Designing a minibinder for a Dysosmobacter helix-hairpin-helix protein

A surface that mixes oily and charged side chains poses two problems at once. A binder has to cover the nonpolar groups closely enough to displace water, yet leave each nearby charge either solvated or paired. The site considered here, on a helix-hairpin-helix domain-containing protein from Dysosmobacter sp., is such a surface.

The target sequence, which may be one domain of the protein: MGKRIAAVMEALGIRQVSDLVGRDPEELYRQECLLKGFQEDRCALYVWRTAVYYAEHPEPEAEKLKWWHWKDRPYPPAKEGEQP

The starting design, a helical minibinder of 93 residues: MLSEEAVEELIEQFEEMLEMMEEELDEDIPEEMRREFRETIREFREILEELKRNPNDPEEFFRYFIELMFLYIRFRRLVRRWKRERRRRGGGG

Co-folded model of the target and the binder:
């Protein structure tokens, strides 16, 4: 079970947190679905948004580490008023 | 470096998720399927306990966070499979 997500991470070139820097969560989700051969729960997309945010912010905000924060919010933010 | 507040809030989130998963297990799920549900919940609980023991390493925290979230996603897939199976078996019974 943990082995399966580790295999997905490896296939996506992610072995450590710094490998997420600059990655697009929408593309990571799309590639995960292609690797698996089915459309994964959209919650996985919110997890990828959380993960890339975490990797790109040395002092992440607690609110932005909650996966549901990213349910209706893209990362990186589309609007100028959304500061990380 | 995560603040203590951030770590505490995430741990609380995962504990609530665990409680919800355990409540779902109380349905009349067939024995053959219950094993997969129990295994997923057990793994989630074990990883959550490891996270609680070692909350300060950014790489380990990230690994535990990802594992916990994808175990939750796996659990949701098991629930969808059970609901589909329940419909088929209800039609045959």
């Amino acid at each position: 079970m943990g082995k399966r997500i580790a295999a997905v991470m490896e296939a996506l070139g992610i072995r450590q947190v710094s490998d997420l820097v600059g990655r697009d969560p929408e593309e990571l989700y799309r590639q995960e679905c292609l690797l698996k051969g089915f459309q994964e729960d959209r919650c996985a997309l919110y997890v990828w948004r959380t993960a890339v945010y975490y990797a790109e912010h040395p002092e992440p905000e607690a609110e932005k580490l909650k996966w549901w924060h990213w349910k209706d919010r893209p990362y990186p933010p589309a609007k100028e008023g959304e500061q990380p | 470096m995560l603040s203590e507040e951030a770590v505490e809030e995430l741990i609380e989130q995962f504990e609530e998720m665990l409680e919800m998963m355990e409540e779902e297990l109380d349905e009349d799920i067939p024995e053959e399927m219950r094993r997969e549900f129990r295994e997923t919940i057990r793994e989630f609980r074990e990883i959550l306990e490891e996270l609680k023991r070692n909350p300060n390493d950014p790489e380990e925290f990230f690994r535990y966070f990802i594992e916990l979230m994808f175990l939750y996603i796996r659990f949701r897939r098991l629930v969808r499979r059970w609901k589909r199976e329940r419909r088929r078996r209800g039609g045959g019974g």

Every structure and outcome below is a computed prediction, with no binding measurement behind it. At the start, the binder lays helix 3 across the target, while its N-terminal loop and helix 1 meet the region from target Y54 to W68. Each candidate makes mutations in the parent, the best design so far, and mutation positions always refer to the binder.

1. With E to I at position 9 and E to R at position 59, predicted affinity decreases sharply. In helix 1, binder E9 gives up a salt bridge with target K66, and the isoleucine rests on target A62 instead. In helix 3, binder E59 hydrogen bonds to the backbone of target V17, whereas arginine finds no stable partner. Either polar loss could be responsible.

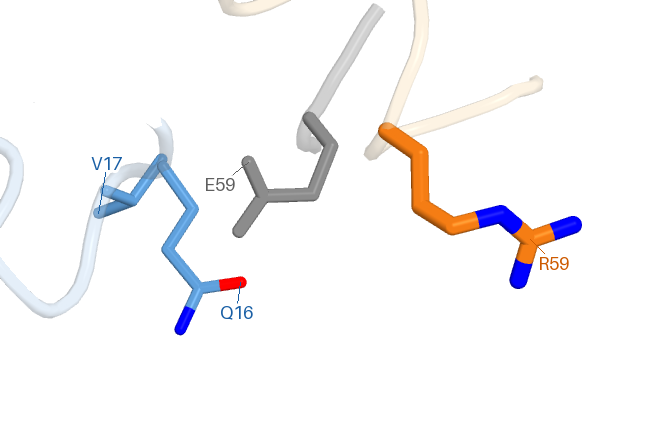
E to R at position 59, with the old side chain in gray, the new one in orange, and target Q16 and V17 in blue. Throughout, dashed lines are the polar contacts of just the one model drawn; the text goes by what most predictions agree on, which may be fewer bonds.

2. E to Y at position 59 and F to V at position 70, both in helix 3, have a strongly negative predicted effect. The candidate cannot be placed reliably on the target. The parent's F70 lies against target I5, E32, A44 and W48, a space valine may be too small to fill, and tyrosine removes the carboxylate beside target V17.

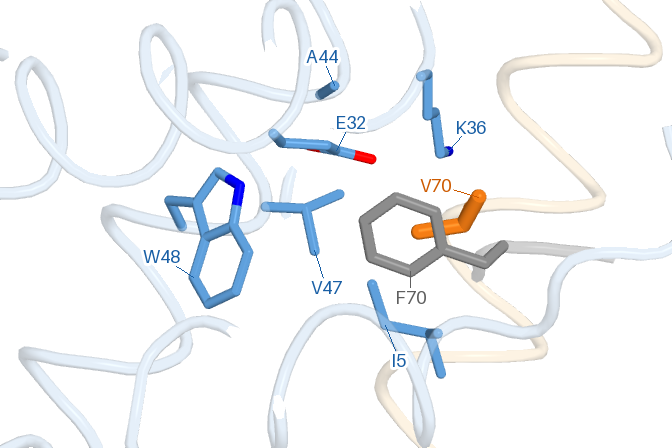
F to V at position 70, among target I5, E32, A44 and W48.

3. This candidate carries F to H at position 62 and I to S at position 66, and predicted affinity decreases steeply. No dependable binding arrangement emerges. The parent's F62 sits among target M9, V17, L20, A51 and Y54, and its I66 meets target I5. Polar replacements probably suit this oily patch poorly.

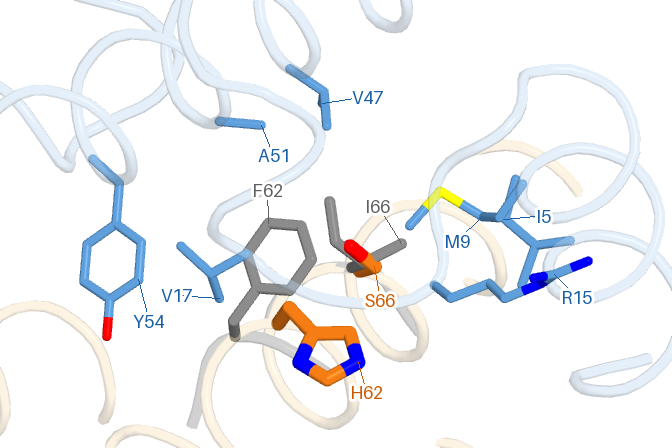
F to H at position 62 and I to S at position 66, overlaid on the parent's pose near target I5, M9, V17 and Y54.

4. For E to F at position 9 with E to I at position 59, the predicted effect is strongly negative. The binder's placement is too uncertain to assign new contacts. Neither hydrophobic side chain can reproduce the glutamates' polar bonds to target K66 and V17, which may explain the decrease.

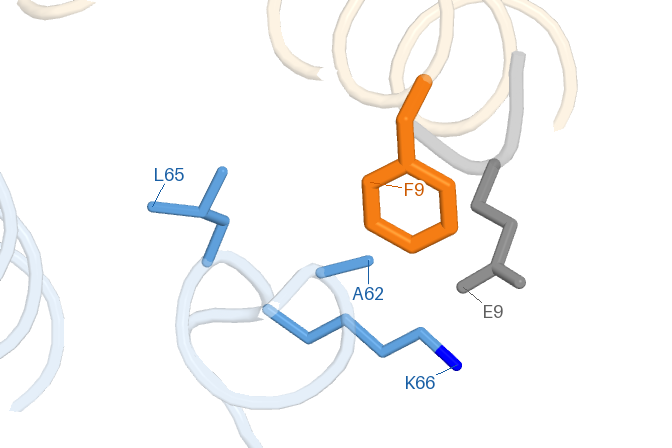
E to F at position 9, beside target A62, L65 and K66.

5. E to D at position 59 comes with I to A at position 73, and predicted affinity decreases greatly. Aspartate keeps the charge but, being one carbon shorter, only grazes target Q16 and V17. Alanine retains target C43 while losing E40 and A44. Reach may matter at position 59, although the two mutations cannot be separated here.

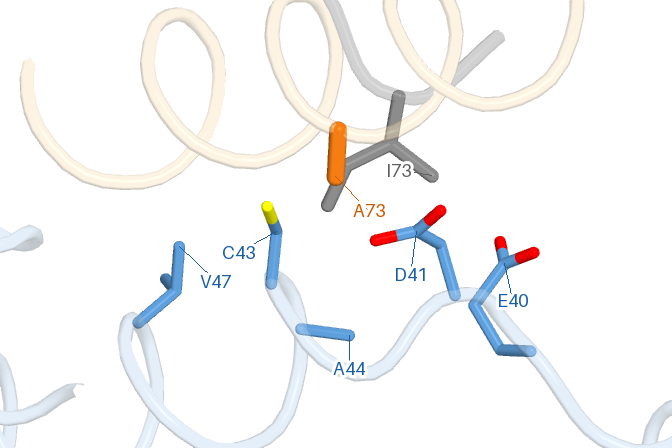
I to A at position 73, near target E40, C43 and A44.

6. M to Y at position 1 and R to K at position 74 give a negative predicted effect. The backbone hydrogen bond between binder M1 and target P58 gives way to a glancing contact. Neither residue at position 74 engages the target steadily, so the disturbed N-terminus is the likelier cause.

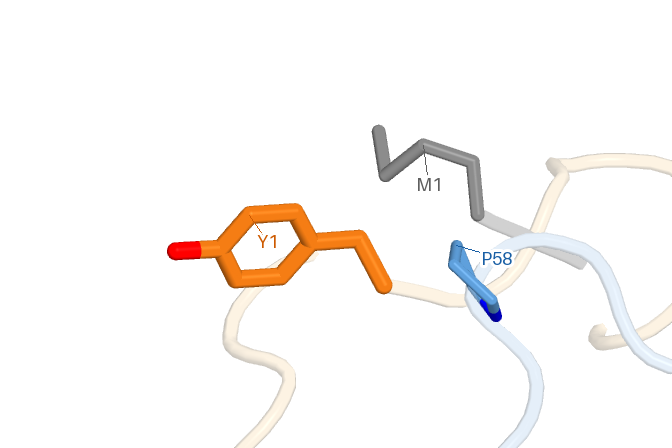
M to Y at position 1, next to target P58.

7. After I to V at position 66 and R to Y at position 80, predicted affinity decreases sharply. Valine still meets target I5 and adds M9. Farther along helix 3, tyrosine cannot replace the salt bridge from binder R80 to target D41, and that missing charge pair is a plausible cost.

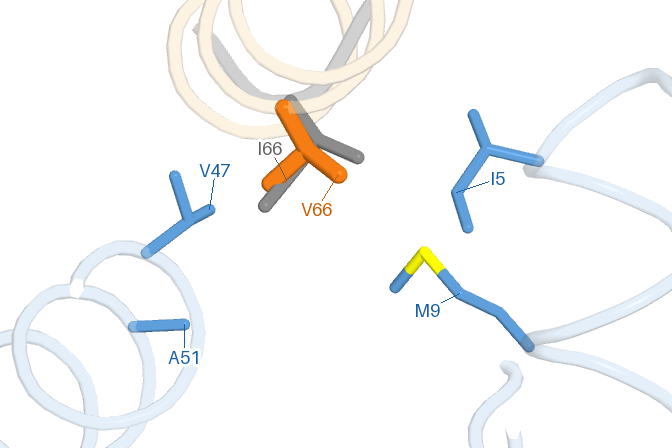
I to V at position 66, with target I5, M9, V47 and A51.

8. Combining M to L at position 17 with F to K at position 65 has a large negative predicted effect. Position 17, in helix 1, only brushes target W67 either way. Lysine trades the ring's contact with target T50 for a hydrogen bond to the backbone of target L65, perhaps too little compensation for partly burying a charge.

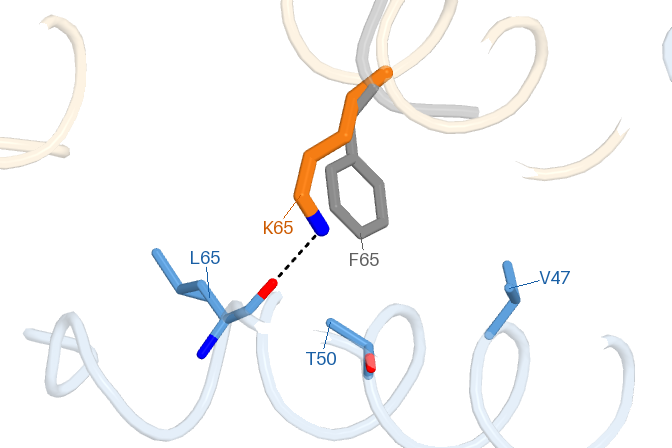
F to K at position 65, near target V47, T50 and L65.

9. With Q to D at position 13 and F to L at position 70, predicted affinity increases. Position 13 exchanges contact with target W68 for a salt bridge to target K66. Leucine stays against target I5 and W48, leaves E32 and A44, and picks up V47. The binder also shifts, so that its E43, in helix 2, lies against target R4 and I5 and hydrogen bonds to the I5 backbone. The charge pair, the leucine's fit and the shift could each contribute. Both mutations carry forward in the new parent.

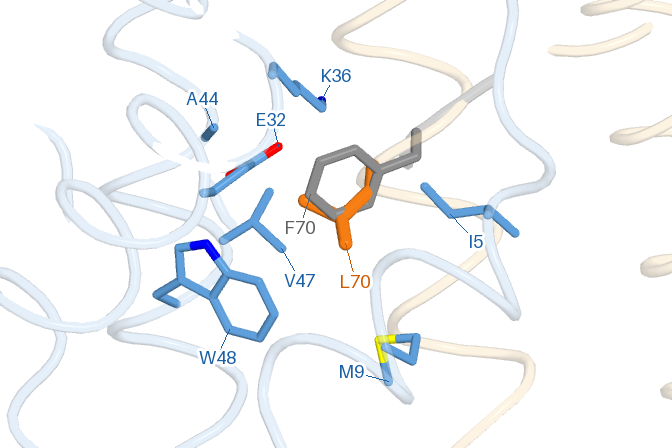
F to L at position 70, among target I5, V47 and W48.

10. E to R at position 59 plus F to W at position 65 has a strongly negative predicted effect. Tryptophan keeps the neighbors that phenylalanine now has, target T50, Y54 and L65. Arginine hydrogen bonds to target Q16 in place of the V17 backbone. That exchange looks costly, though the bulkier ring may share the blame.

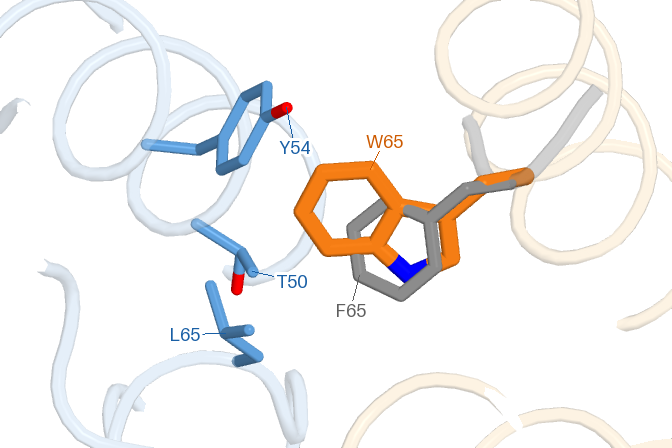
F to W at position 65, beside target T50, Y54 and L65.

11. When F to L at position 62 joins I to Y at position 73, predicted affinity decreases steeply. The modelled complex is too uncertain to interpret. Leucine may underfill the space among target V17, L20, Y54 and A55, while tyrosine may crowd the isoleucine's site around target C43, A44 and V47.

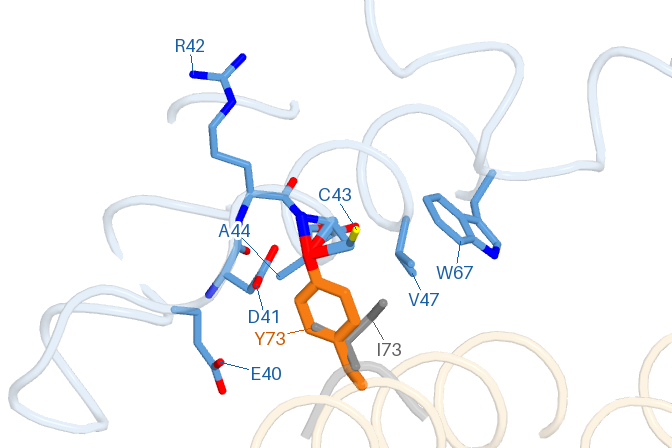
I to Y at position 73, near target C43, A44, V47 and W67.

12. The mutations are E to D at position 43 and R to M at position 63, and the predicted effect is negative. The shorter aspartate lets go of target R4 and I5 and touches G2. Methionine lies along target M9, R15 and Q16 but loses arginine's hydrogen bond to the target I14 backbone. The new packing apparently does not make up for the lost hydrogen bonds.

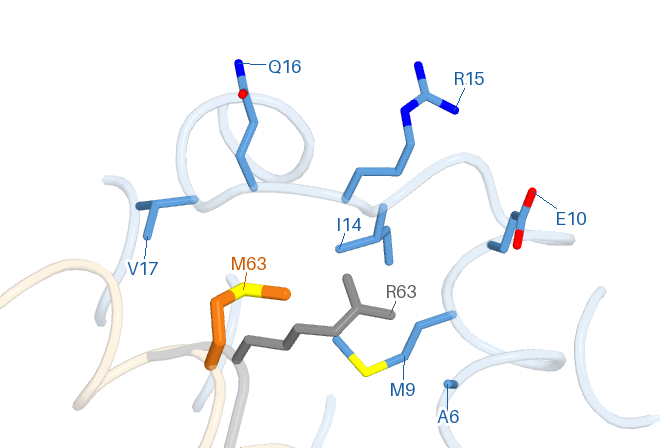
R to M at position 63, with target M9, I14, R15 and Q16.

13. F to W at position 65 and L to V at position 70 produce a large decrease in predicted affinity. Valine keeps target I5 but falls short of V47 and W48, while tryptophan moves from target Y54 and L65 toward V47 and A51. The binder shifts and its E43 releases target I5, suggesting that side-chain size in helix 3 influences how helix 2 sits.

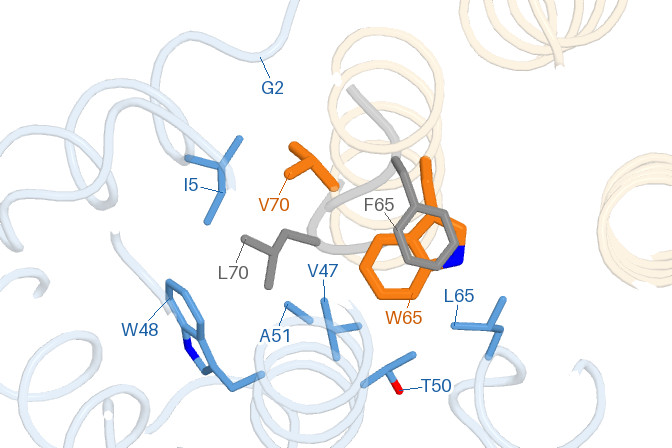
F to W at position 65 and L to V at position 70, near target I5, V47, W48 and T50.

14. For L to V at position 2 with L to I at position 71, the predicted effect is strongly negative. In the N-terminal loop, valine loses target P60, and in helix 3, isoleucine scarcely reaches target I5. Binder E43 also disengages. Both replacements remain hydrophobic, so length and branching are the likely issue.

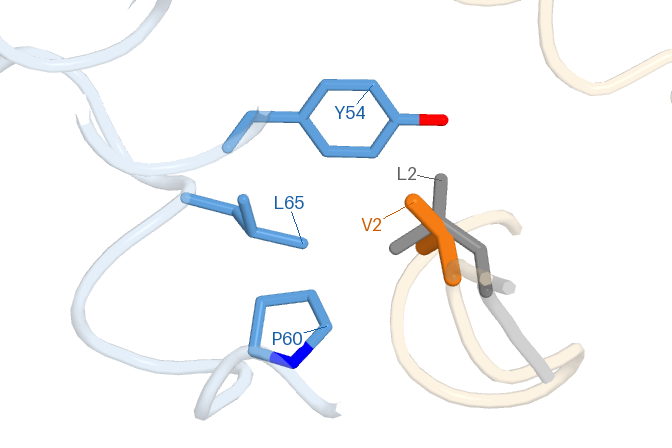
L to V at position 2, beside target Y54, P60 and L65.

15. This candidate pairs L to A at position 2 with I to V at position 47, and predicted affinity decreases greatly. Alanine only skims target Y54, P60 and L65, which leucine covers. In helix 2, position 47 loses its faint contact with target I5, and binder E43 leaves that residue too. Thinner packing at both sites probably matters.

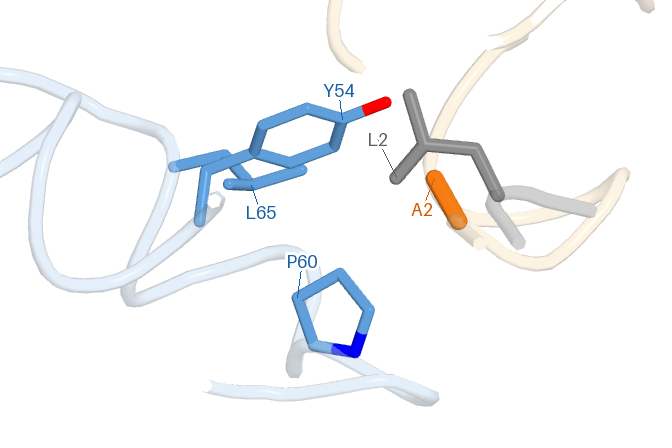
L to A at position 2, with target Y54, P60 and L65.

16. L to V at position 2, now with E to W at position 43, has a large negative predicted effect. Valine holds only target Y54. Tryptophan makes no lasting contact, forfeiting the glutamate's hold on target R4 and I5, and the salt bridge from binder E46 to target R4 disappears. Added bulk seems no substitute for a well-placed polar group.

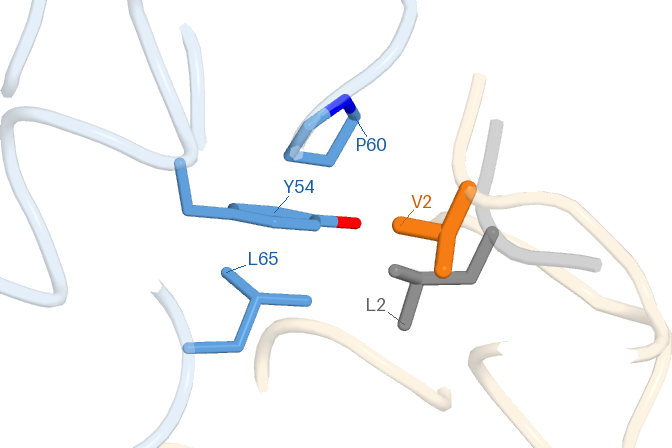
L to V at position 2, near target Y54, P60 and L65.

17. With E to Y at position 67 and L to A at position 71, predicted affinity decreases sharply. Tyrosine keeps target I5 and M9 and adds A6, but alanine hardly meets I5, and binder E43 detaches. The weakened enclosure of target I5 may outweigh the added contact.

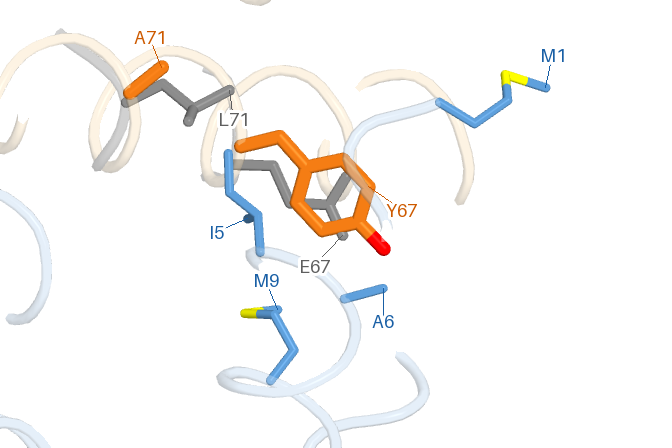
E to Y at position 67 and L to A at position 71, beside target I5, A6 and M9.

18. M to S at position 1 and I to A at position 73 give a positive predicted effect. Serine preserves the backbone hydrogen bond to target P58. Alanine gives up target D41, V47 and W67 but stays on C43 and A44, while binder R76 gains a salt bridge to target D41 and contact with C43. The smaller residue may let helix 3 settle closer. However, that bridge also appears in candidates 12 and 17, so the contacts explain the gain only partly. Both mutations pass into the new parent.

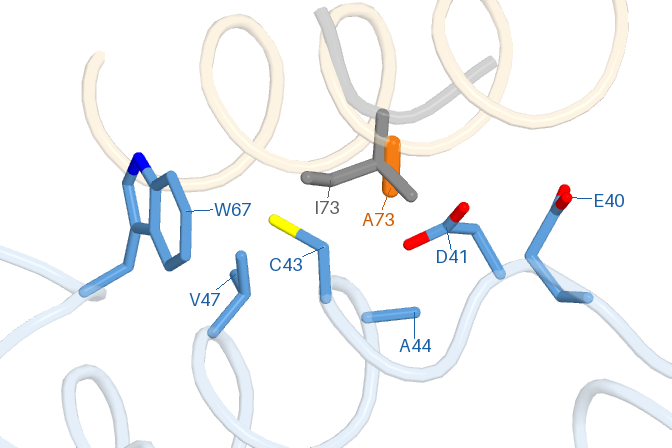
I to A at position 73, among target D41, C43, A44 and V47.

19. Following S to M at position 1 and E to A at position 67, predicted affinity decreases steeply. The restored methionine keeps the backbone bond to target P58. Alanine retains target I5 but loses M9, and binder E43 comes away from target R4 and I5. These losses point toward position 67, without clearing the reversion.

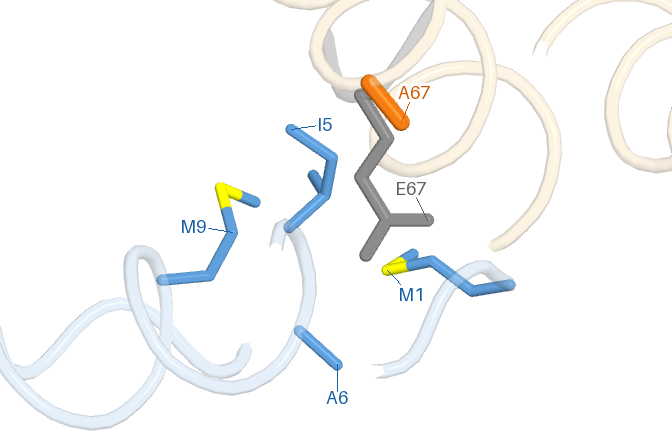
E to A at position 67, near target I5, A6 and M9.

Candidate 18 is the best design overall, with a confidently modelled interface and a large increase in predicted affinity over the start. It carries M to S at position 1, Q to D at position 13, F to L at position 70 and I to A at position 73.

Its sequence: SLSEEAVEELIEDFEEMLEMMEEELDEDIPEEMRREFRETIREFREILEELKRNPNDPEEFFRYFIELMLLYARFRRLVRRWKRERRRRGGGG

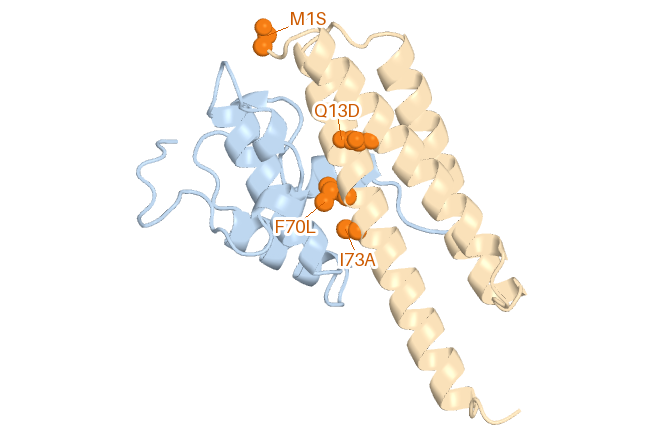
The final complex, with the target in pale blue, the binder in pale orange and side chains that differ from the start as orange spheres.

What does this target want? Because the mutations come in pairs, preferences at single positions are inferences. The predictions favor a closely fitted hydrophobic stripe on binder helix 3: phenylalanines at 62 and 65 against target Y54, and I66, M69 and L70 over the patch around target V47 and W48. Binder E67 and L71 help enclose target I5, and alanine suffices at 73. In the binder's N-terminal loop, they favor leucine at 2 and a first residue that preserves the backbone bond to target P58.

Around that core, the predictions favor polar side chains with suitable charge and reach. Binder glutamates at 43 and 59 bond to the target backbone at I5 and V17, binder D13 pairs with target K66, and binder arginines at 76, 77 and 80 meet target E40 and D41. They disfavor polar residues at 62, 65 or 66, tryptophan at 65, valine at 2 or 70, replacing the glutamate at 59, and changes that pull binder E43 away from target I5.